Shaping a nanobody against a Psychroflexus acyl-CoA thioester hydrolase

The site on this acyl-CoA thioester hydrolase from Psychroflexus posed a problem of mixed chemistry. Its helices interleaved acidic, basic and greasy side chains beside aromatic residues on neighboring strands, so a binder had to cover hydrophobic surface without stranding charges. All structures and binding effects described here were inferred by computation rather than observed.

Target sequence: MKAKKFTYNYQITSTDLDELNHLNNIRSIELILDAAKQHWEQLASTKLKSEFAWFLVEHHIKYKSQGFLGDQLKLVTWVENTSAIKSVRIVEVYRDDTLLTTSTTTWCLVNQATKTLSKIPPEILSLFD

Starting nanobody: EVQLVESGGGLVQAGGSLRLSCAASGRTDNIISMGWFRQAPGKERTFVARIIVSGGPTYYADSVKGRFTISRDNAKNTVYLQMNSLKPEDTAIYYCAARVRLPGNKYPEYWGQGTQVTVSS

The two are predicted to dock like this:
């Protein structure tokens, strides 16, 4: 069973660059985490979004090649593994066929009313299949 | 449109503390991150700290790590910068910034007017 993927395109602009004229590392992280958020928002009901929030526990990111002004990026993301309390997400950032960045993020689910850690319920697990 | 209003700046002795606040108003639903930059006299504006809404991770310039803490109140669309162990080198105008997702995959940065922080020796 292949994980449900979310794809998103972005063109690098001058405001995305660092002082070396490469895509800024914090900007890369903003795009990666926003892609994750949009994937969740596309799939989750209004009720689920109001009841739960995702908290980032761990982020491993590998920068393989630099991004430059005008590059057309394609971000591809999916949930790789899920346990009772943690969800592991992959984001890949491409320019054409070249992989620029890989990201592995680990998330936990928080109940917004109680502000406590929640087990990931079956209805959320099934959203990403 | 997003409007940002900073507060909490002022004069403080070296070793002291200040807490800056930045309240966002307008169309705040699509804010993806908020942060702080500073500009010392005659210098370029430089990064201080940023918090990303999705997941809540925080990032700091090396010069402020361990002394400054950024935090966010989601309910009030307000970001804070707790500045401890202040040094004369921290003297600057501090600007709040917000990155906003707009249609067409545009992510403009909005800026506040700035608040002065002065650290005397």
């Amino acid at each position: 069973m292949k994980a449900k993927k979310f794809t998103y395109n972005y063109q690098i602009t001058s405001t995305d660059l660092d002082e070396l004229n490469h895509l800024n590392n914090i900007r890369s992280i903003e795009l990666i985490l926003d892609a994750a958020k949009q994937h969740w928002e596309q799939l989750a009901s209004t009720k689920l979004k109001s009841e739960f929030a995702w908290f980032l526990v761990e982020h491993h990111i590998k920068y393989k090649s630099q991004g430059f002004l005008g590059d057309q990026l394609k971000l591809v993301t999916w949930v790789e593994n899920t346990s009772a309390i943690k969800s592991v997400r992959i984001v890949e950032v491409y320019r054409d066929d070249t992989l620029l960045t890989t990201s592995t993020t680990t998330w936990c689910l928080v109940n917004q009313a109680t502000k406590t850690l929640s087990k990931i319920p079956p209805e959320i697990l099934s959203l990403f299949d | 449109e997003v409007q940002l209003v900073e507060s909490g700046g002022g004069l403080v002795q070296a070793g002291g503390s200040l807490r800056l606040s930045c309240a966002a108003s307008g169309r705040t639903d699509n804010i993806i991150s908020m942060g702080w930059f500073r500009q010392a006299p005659g210098k370029e504006r430089t990064f201080v700290a940023r918090i990303i809404v999705s997941g809540g991770p925080t990032y700091y310039a090396d010069s402020v790590k361990g002394r400054f803490t950024i935090s966010r109140d989601n309910a009030k669309n307000t970001v804070y910068l707790q500045m401890n162990s202040l040094k004369p080198e921290d003297t600057a105008i501090y600007y709040c910034a917000a990155r906003v997702r707009l249609p067409g995959n545009k992510y403009p940065e909005y800026w506040g007017q700035g608040t002065q922080v002065t650290v005397s020796s």

Numbering runs sequentially along each chain, without an antibody scheme. At the start, the binder's CDR2 loop lay over target I29, L33 and L56, its R50 and R99 paired with target E30, and its R101 paired with target D34. Every mutation below was in the binder.

Relative to the starting design, S54→I in CDR2 strengthened the predicted association. Serine had touched target L33 and K37 and hydrogen-bonded to the L33 backbone. Isoleucine gave up that bond but kept both neighbors and reached target W107, suggesting that hydrophobic contact was worth more here. I54 was carried forward.

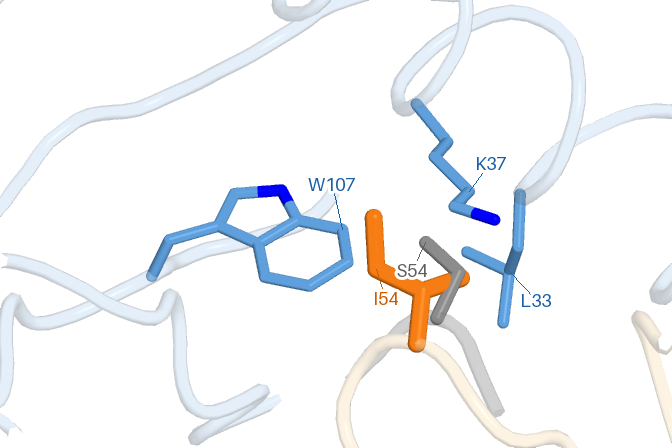
S54→I, with the old side chain gray, the new one orange, and target L33, K37 and W107 blue. Throughout, dashed lines are the polar contacts of just the one model drawn; the discussion ignores those that don't recur across predictions.

Pairing S33→L in CDR1 with R101→N in CDR3 was predicted to be very unfavorable. S33 had hydrogen-bonded to target E30, and R101 had formed salt bridges with target D34 and E41. Leucine cannot make such a bond and asparagine has no charge, but the mutant could not be placed reliably, leaving their separate effects unknown.

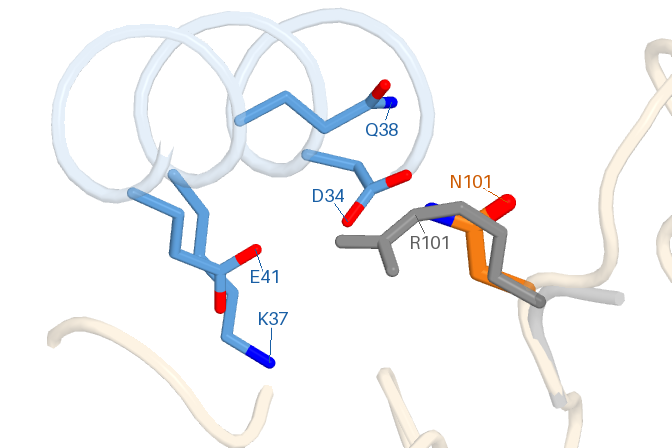
R101→N laid onto the earlier design's pose, with target D34, K37, Q38 and E41.

In predicted binding, the mutant with R50→S and I52→Y, both in CDR2, was severely impaired. R50 had paired with target E30, while I52 had rested against target I29, E30 and L33. No dependable binding geometry emerged. The lost charge, crowding by tyrosine, or both could have been responsible.

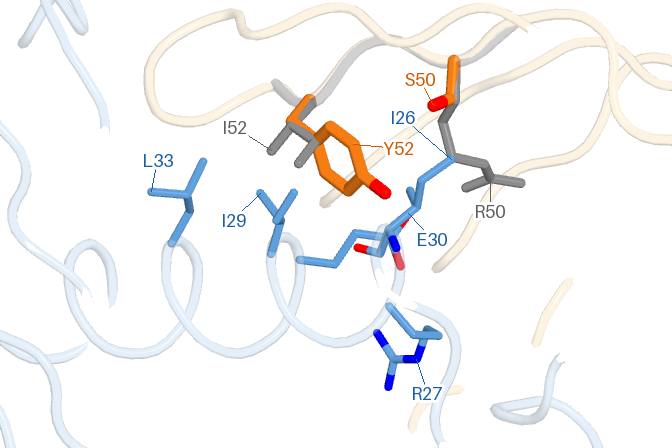
I52→Y and R50→S laid onto the earlier design's pose, with target I26, R27, I29, E30 and L33.

After R50→G alone, the binder was expected to bind more loosely. The salt bridge to target E30 disappeared, as did the backbone hydrogen bond between binder G55 and target L56. Glycine's flexibility may have unsettled CDR2, so the cost could not simply be assigned to charge.

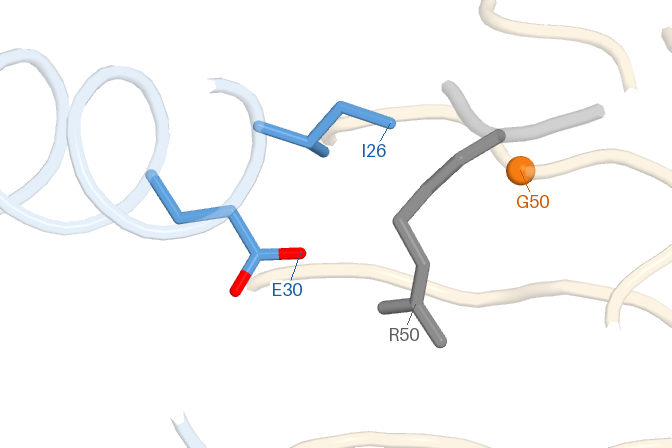
R50→G, with target I26 and E30.

Relative to the best design so far, I54→F with Y59→L, both in CDR2, strengthened the modelled association. Phenylalanine left target L33, kept K37 and W107, and added A36, W40 and W54, a tryptophan-rich patch that suits an aromatic ring. L59 touched target I26 and I29, as tyrosine had. The new contacts pointed toward F54, though neither mutation was tested alone. Both were kept.

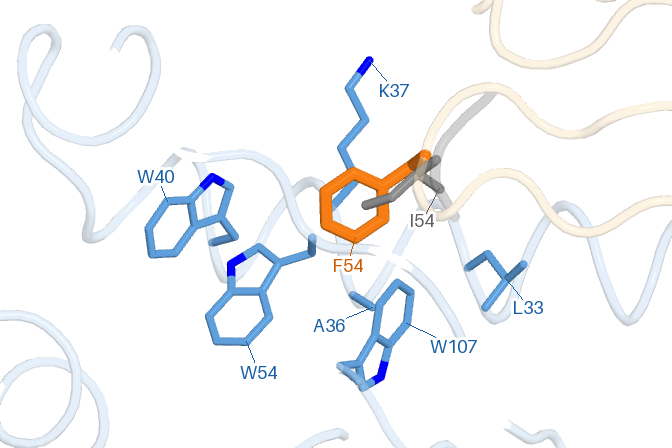
I54→F, with target L33, A36, K37, W40, W54 and W107.

Combining F54→T with N105→G in CDR3 was computed to be very unfavorable. Small, polar threonine replaced the ring lying among the target's tryptophans, and glycine removed a side chain that had touched target Y8 and bonded to the N9 backbone. The complex was too uncertain to show which loss mattered.

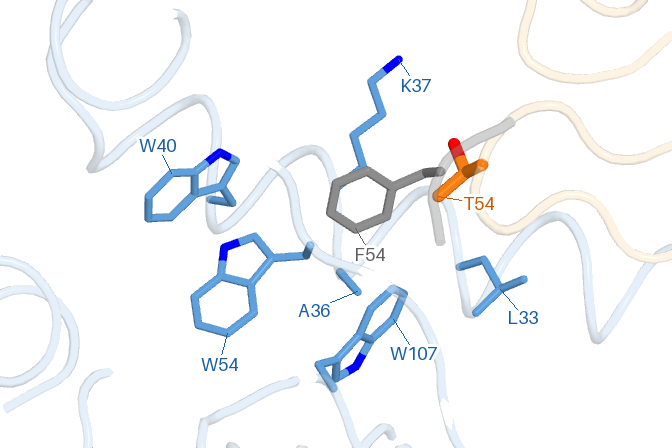
F54→T, with target L33, A36, K37, W40, W54 and W107.

Predicted binding of the mutant with F54→I and R99→I in CDR3 was badly impaired, and again no trustworthy arrangement was found. It gave up both the aromatic ring and the arginine's salt bridge to target E30. Since I54 had been compatible with binding in earlier models, suspicion fell on R99→I, without proof.

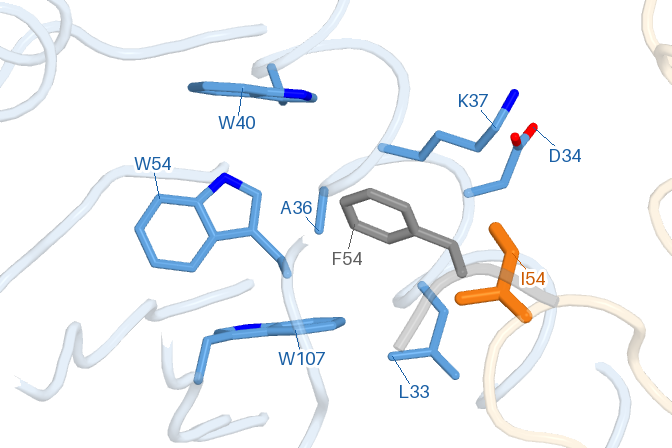
F54→I, with target L33, D34, A36, K37, W40, W54 and W107.

After Y107→Q in CDR3, the binder was predicted to bind more tightly. Tyrosine had lain against target Y8, Y10, R27, L31 and D34, hydrogen-bonding to Y8 and D34. Glutamine touched Y10 and bonded to Y8 and R27. Meanwhile, binder I32 gained contact with target E30 and D34, and binder R99 bonded to the target T15 backbone. The smaller side chain may have let neighboring loops settle closer. Q107 was retained.

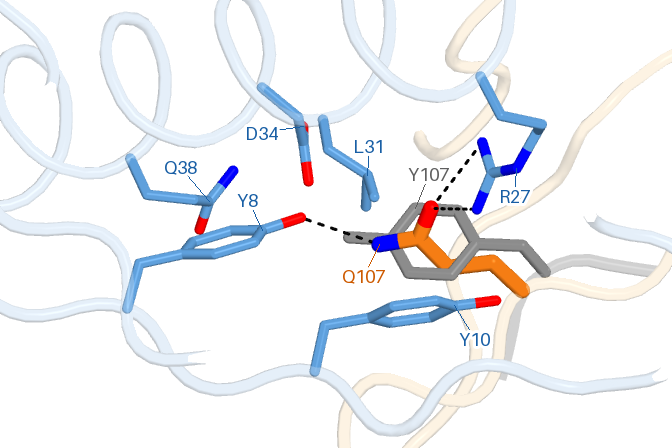
Y107→Q, with target Y8, Y10, R27, L31, D34 and Q38.

Against the best design so far, L59→F left the predicted association essentially unaltered. Both side chains touched target I26 and I29, so the ring found no new partner, while binder N105 lost contacts with target Y8 and N9. Leucine stayed.

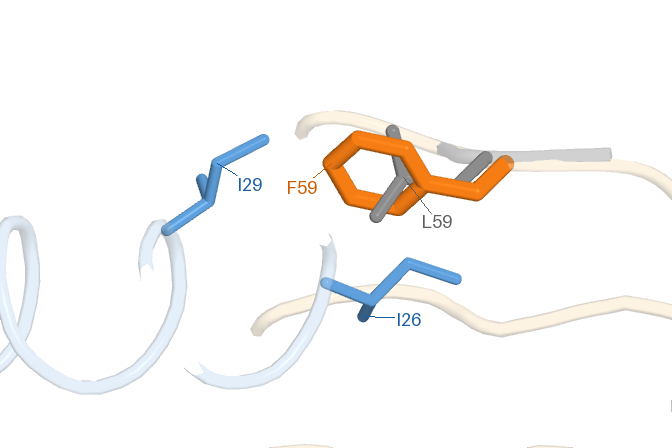
L59→F, with target I26 and I29.

R50→S by itself had no appreciable predicted effect and was not adopted. Serine lost the salt bridge to target E30 and only grazed target I26. That bridge was evidently dispensable in this design, perhaps because binder R99 also paired with E30. The earlier glycine mutant had a different background, so the two were not strictly comparable.

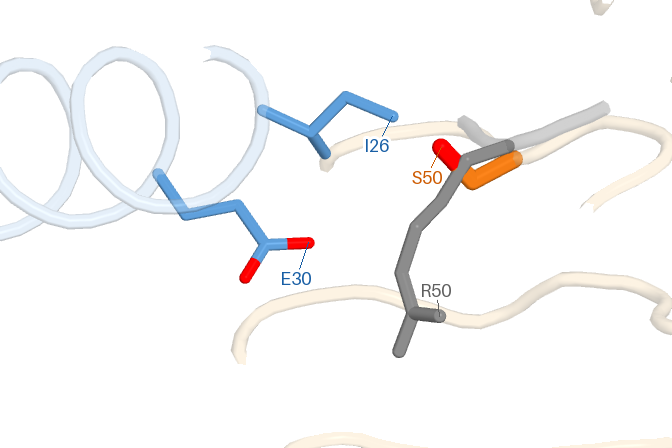
R50→S, with target I26 and E30.

In modelled binding, the CDR2 mutant G55→Y was impaired. Tyrosine touched target L33 and W107, but the backbone hydrogen bond to target L56 was lost, and binder F54 drew away from target W40 and W54. The added bulk seemed to displace more useful contacts than it supplied.

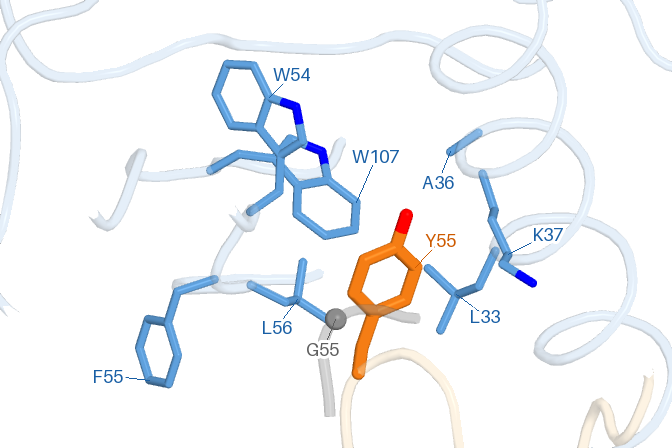
G55→Y, with target L33, A36, K37, W54, F55, L56 and W107.

After D29→T in CDR1, the binder was expected to bind about as before. Aspartate had only brushed target K37, and threonine made no lasting contact, consistent with a peripheral position. The mutation was not kept.

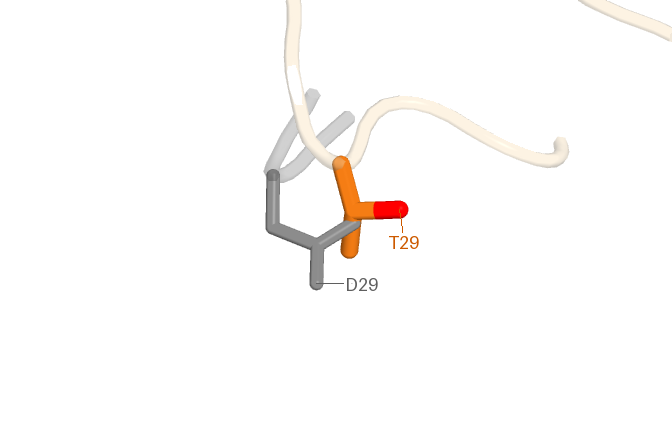
D29→T, with no target residue near enough to be drawn.

Compared with the best design so far, N105→G did not noticeably alter the computed association and was set aside. Asparagine's hydrogen bonds to target Y8 and the N9 backbone gave way to a faint contact with Y10. This suggested that F54→T had driven their earlier joint result, although position 107 had since changed.

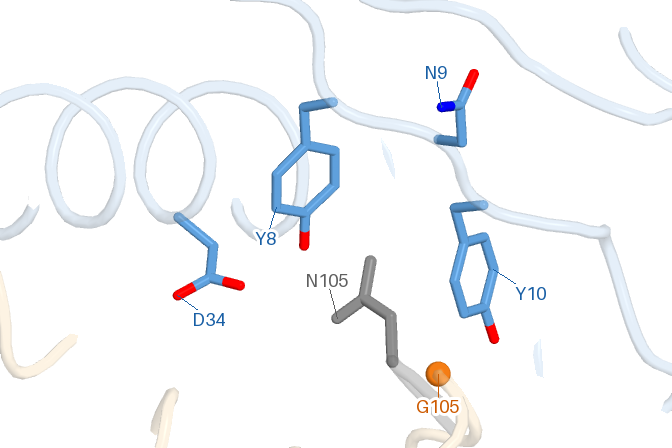
N105→G, with target Y8, N9, Y10 and D34.

Q107→R was predicted to be strongly unfavorable. Arginine kept the contacts with target Y8 and Y10 and gained a salt bridge to D34, but lost the hydrogen bond to R27. Binder N105 also stopped packing against Y8. A long cation near target R27 and binder R101 may have been hard to accommodate, though the contacts did not fully explain so large a drop.

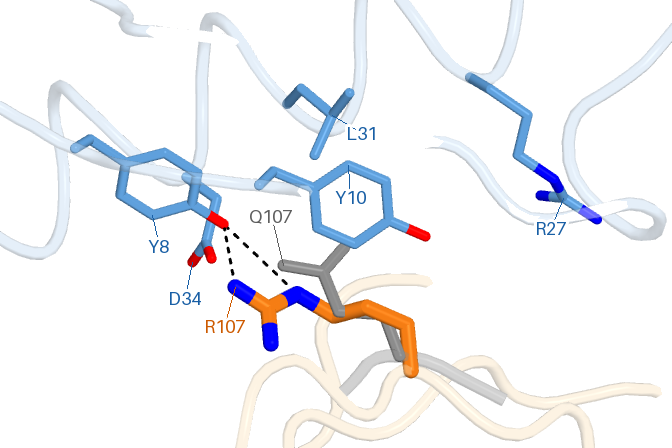
Q107→R, with target Y8, Y10, R27, L31 and D34.

Predicted binding of the S33→A mutant was about unchanged. Alanine still touched target E30 but could not hydrogen-bond to it, and binder I32 lost its E30 contact. The hydroxyl therefore appeared optional, although serine remained in the design.

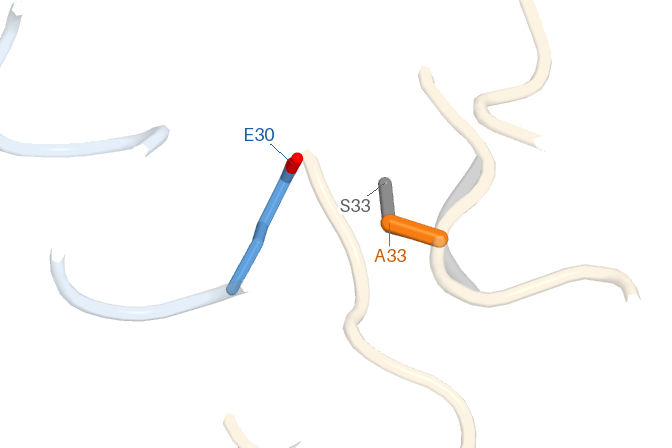
S33→A, with target E30.

After G55→L with R99→L, the binder was expected to bind far more loosely. L55 touched target W54, F55, L56 and W107, but, as with tyrosine, the backbone bond vanished and binder F54 lost target W40 and W54. L99 merely touched target E30, whereas arginine had formed salt bridges with D16 and E30 and hydrogen bonds with T15. Either mutation could have been costly.

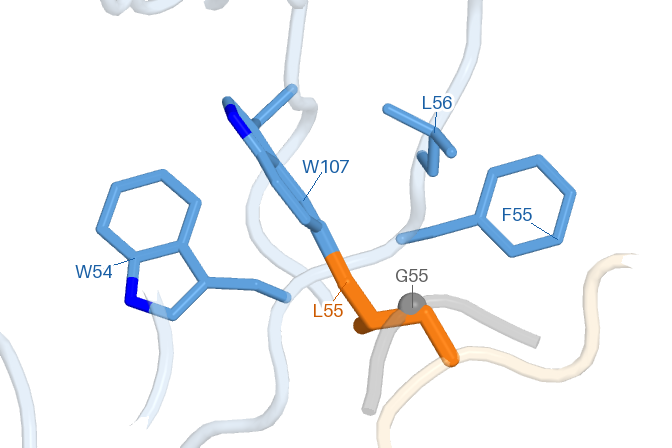
G55→L, with target W54, F55, L56 and W107.

Relative to the best design so far, I52→P with R101→H greatly weakened the predicted association. Proline kept target L33 but lost I29 and E30, and histidine replaced the salt bridge to target D34 with a hydrogen bond. Binder F54 gained a backbone bond to target L56 but left A36, W40 and W54. Proline may have reshaped CDR2, though its effect was not isolated.

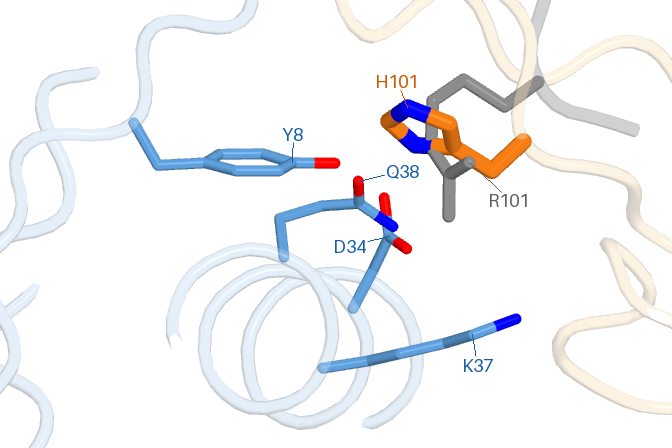
R101→H, with target Y8, D34, K37 and Q38.

N30→G in CDR1 together with Q107→Y was computed to be unfavorable. Neither residue at binder position 30 made a stable contact. Tyrosine regained its broad contacts, but binder I32 lost target E30 and D34, and binder R99 lost its salt bridge to target D16. This mirrored the earlier exchange at 107, although a glycine effect could not be excluded.

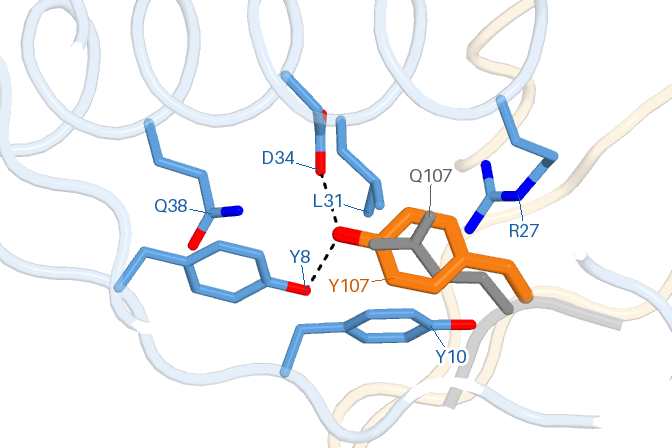
Q107→Y, with target Y8, Y10, R27, L31, D34 and Q38.

The best design overall carried S54→F, Y59→L and Y107→Q. It was predicted to bind far better than the starting nanobody, and its interface was modelled with confidence.

Final nanobody: EVQLVESGGGLVQAGGSLRLSCAASGRTDNIISMGWFRQAPGKERTFVARIIVFGGPTLYADSVKGRFTISRDNAKNTVYLQMNSLKPEDTAIYYCAARVRLPGNKQPEYWGQGTQVTVSS

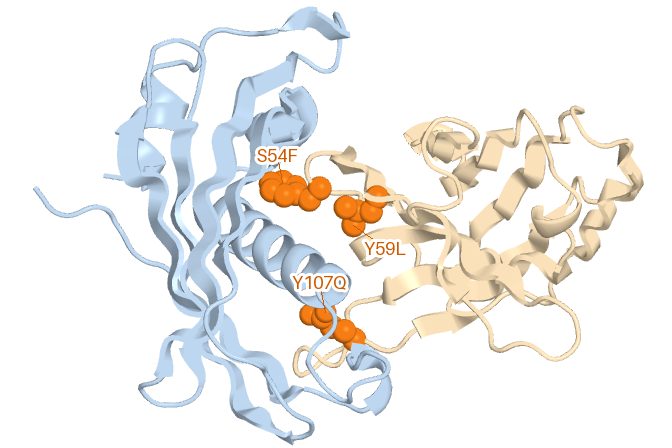
The final complex, with the target pale blue, the binder pale orange and side chains that differ from the start as orange spheres.

For this target, the predictions favored a large hydrophobic side chain at binder position 54, with phenylalanine reaching target W40, W54 and W107. Beside it, they favored glycine at 55, preserving the backbone bond to target L56. At 107 they preferred neutral, polar glutamine, bonding to target Y8 and R27. Leucine or phenylalanine at 59 covered target I26 and I29 about equally well.

The predictions also supported keeping binder I52 against the target helix, R99 facing target D16 and E30, and R101 facing target D34, though these were only ever changed in pairs of mutations. Binder positions 29, 33, 50 and 105 each tolerated a smaller or similarly sized residue. The changes to avoid, by these predictions, were bulk at 55, arginine or tyrosine at 107, and probably glycine at 50. An added contact or salt bridge was no assurance of better predicted binding, especially when neighboring residues lost theirs.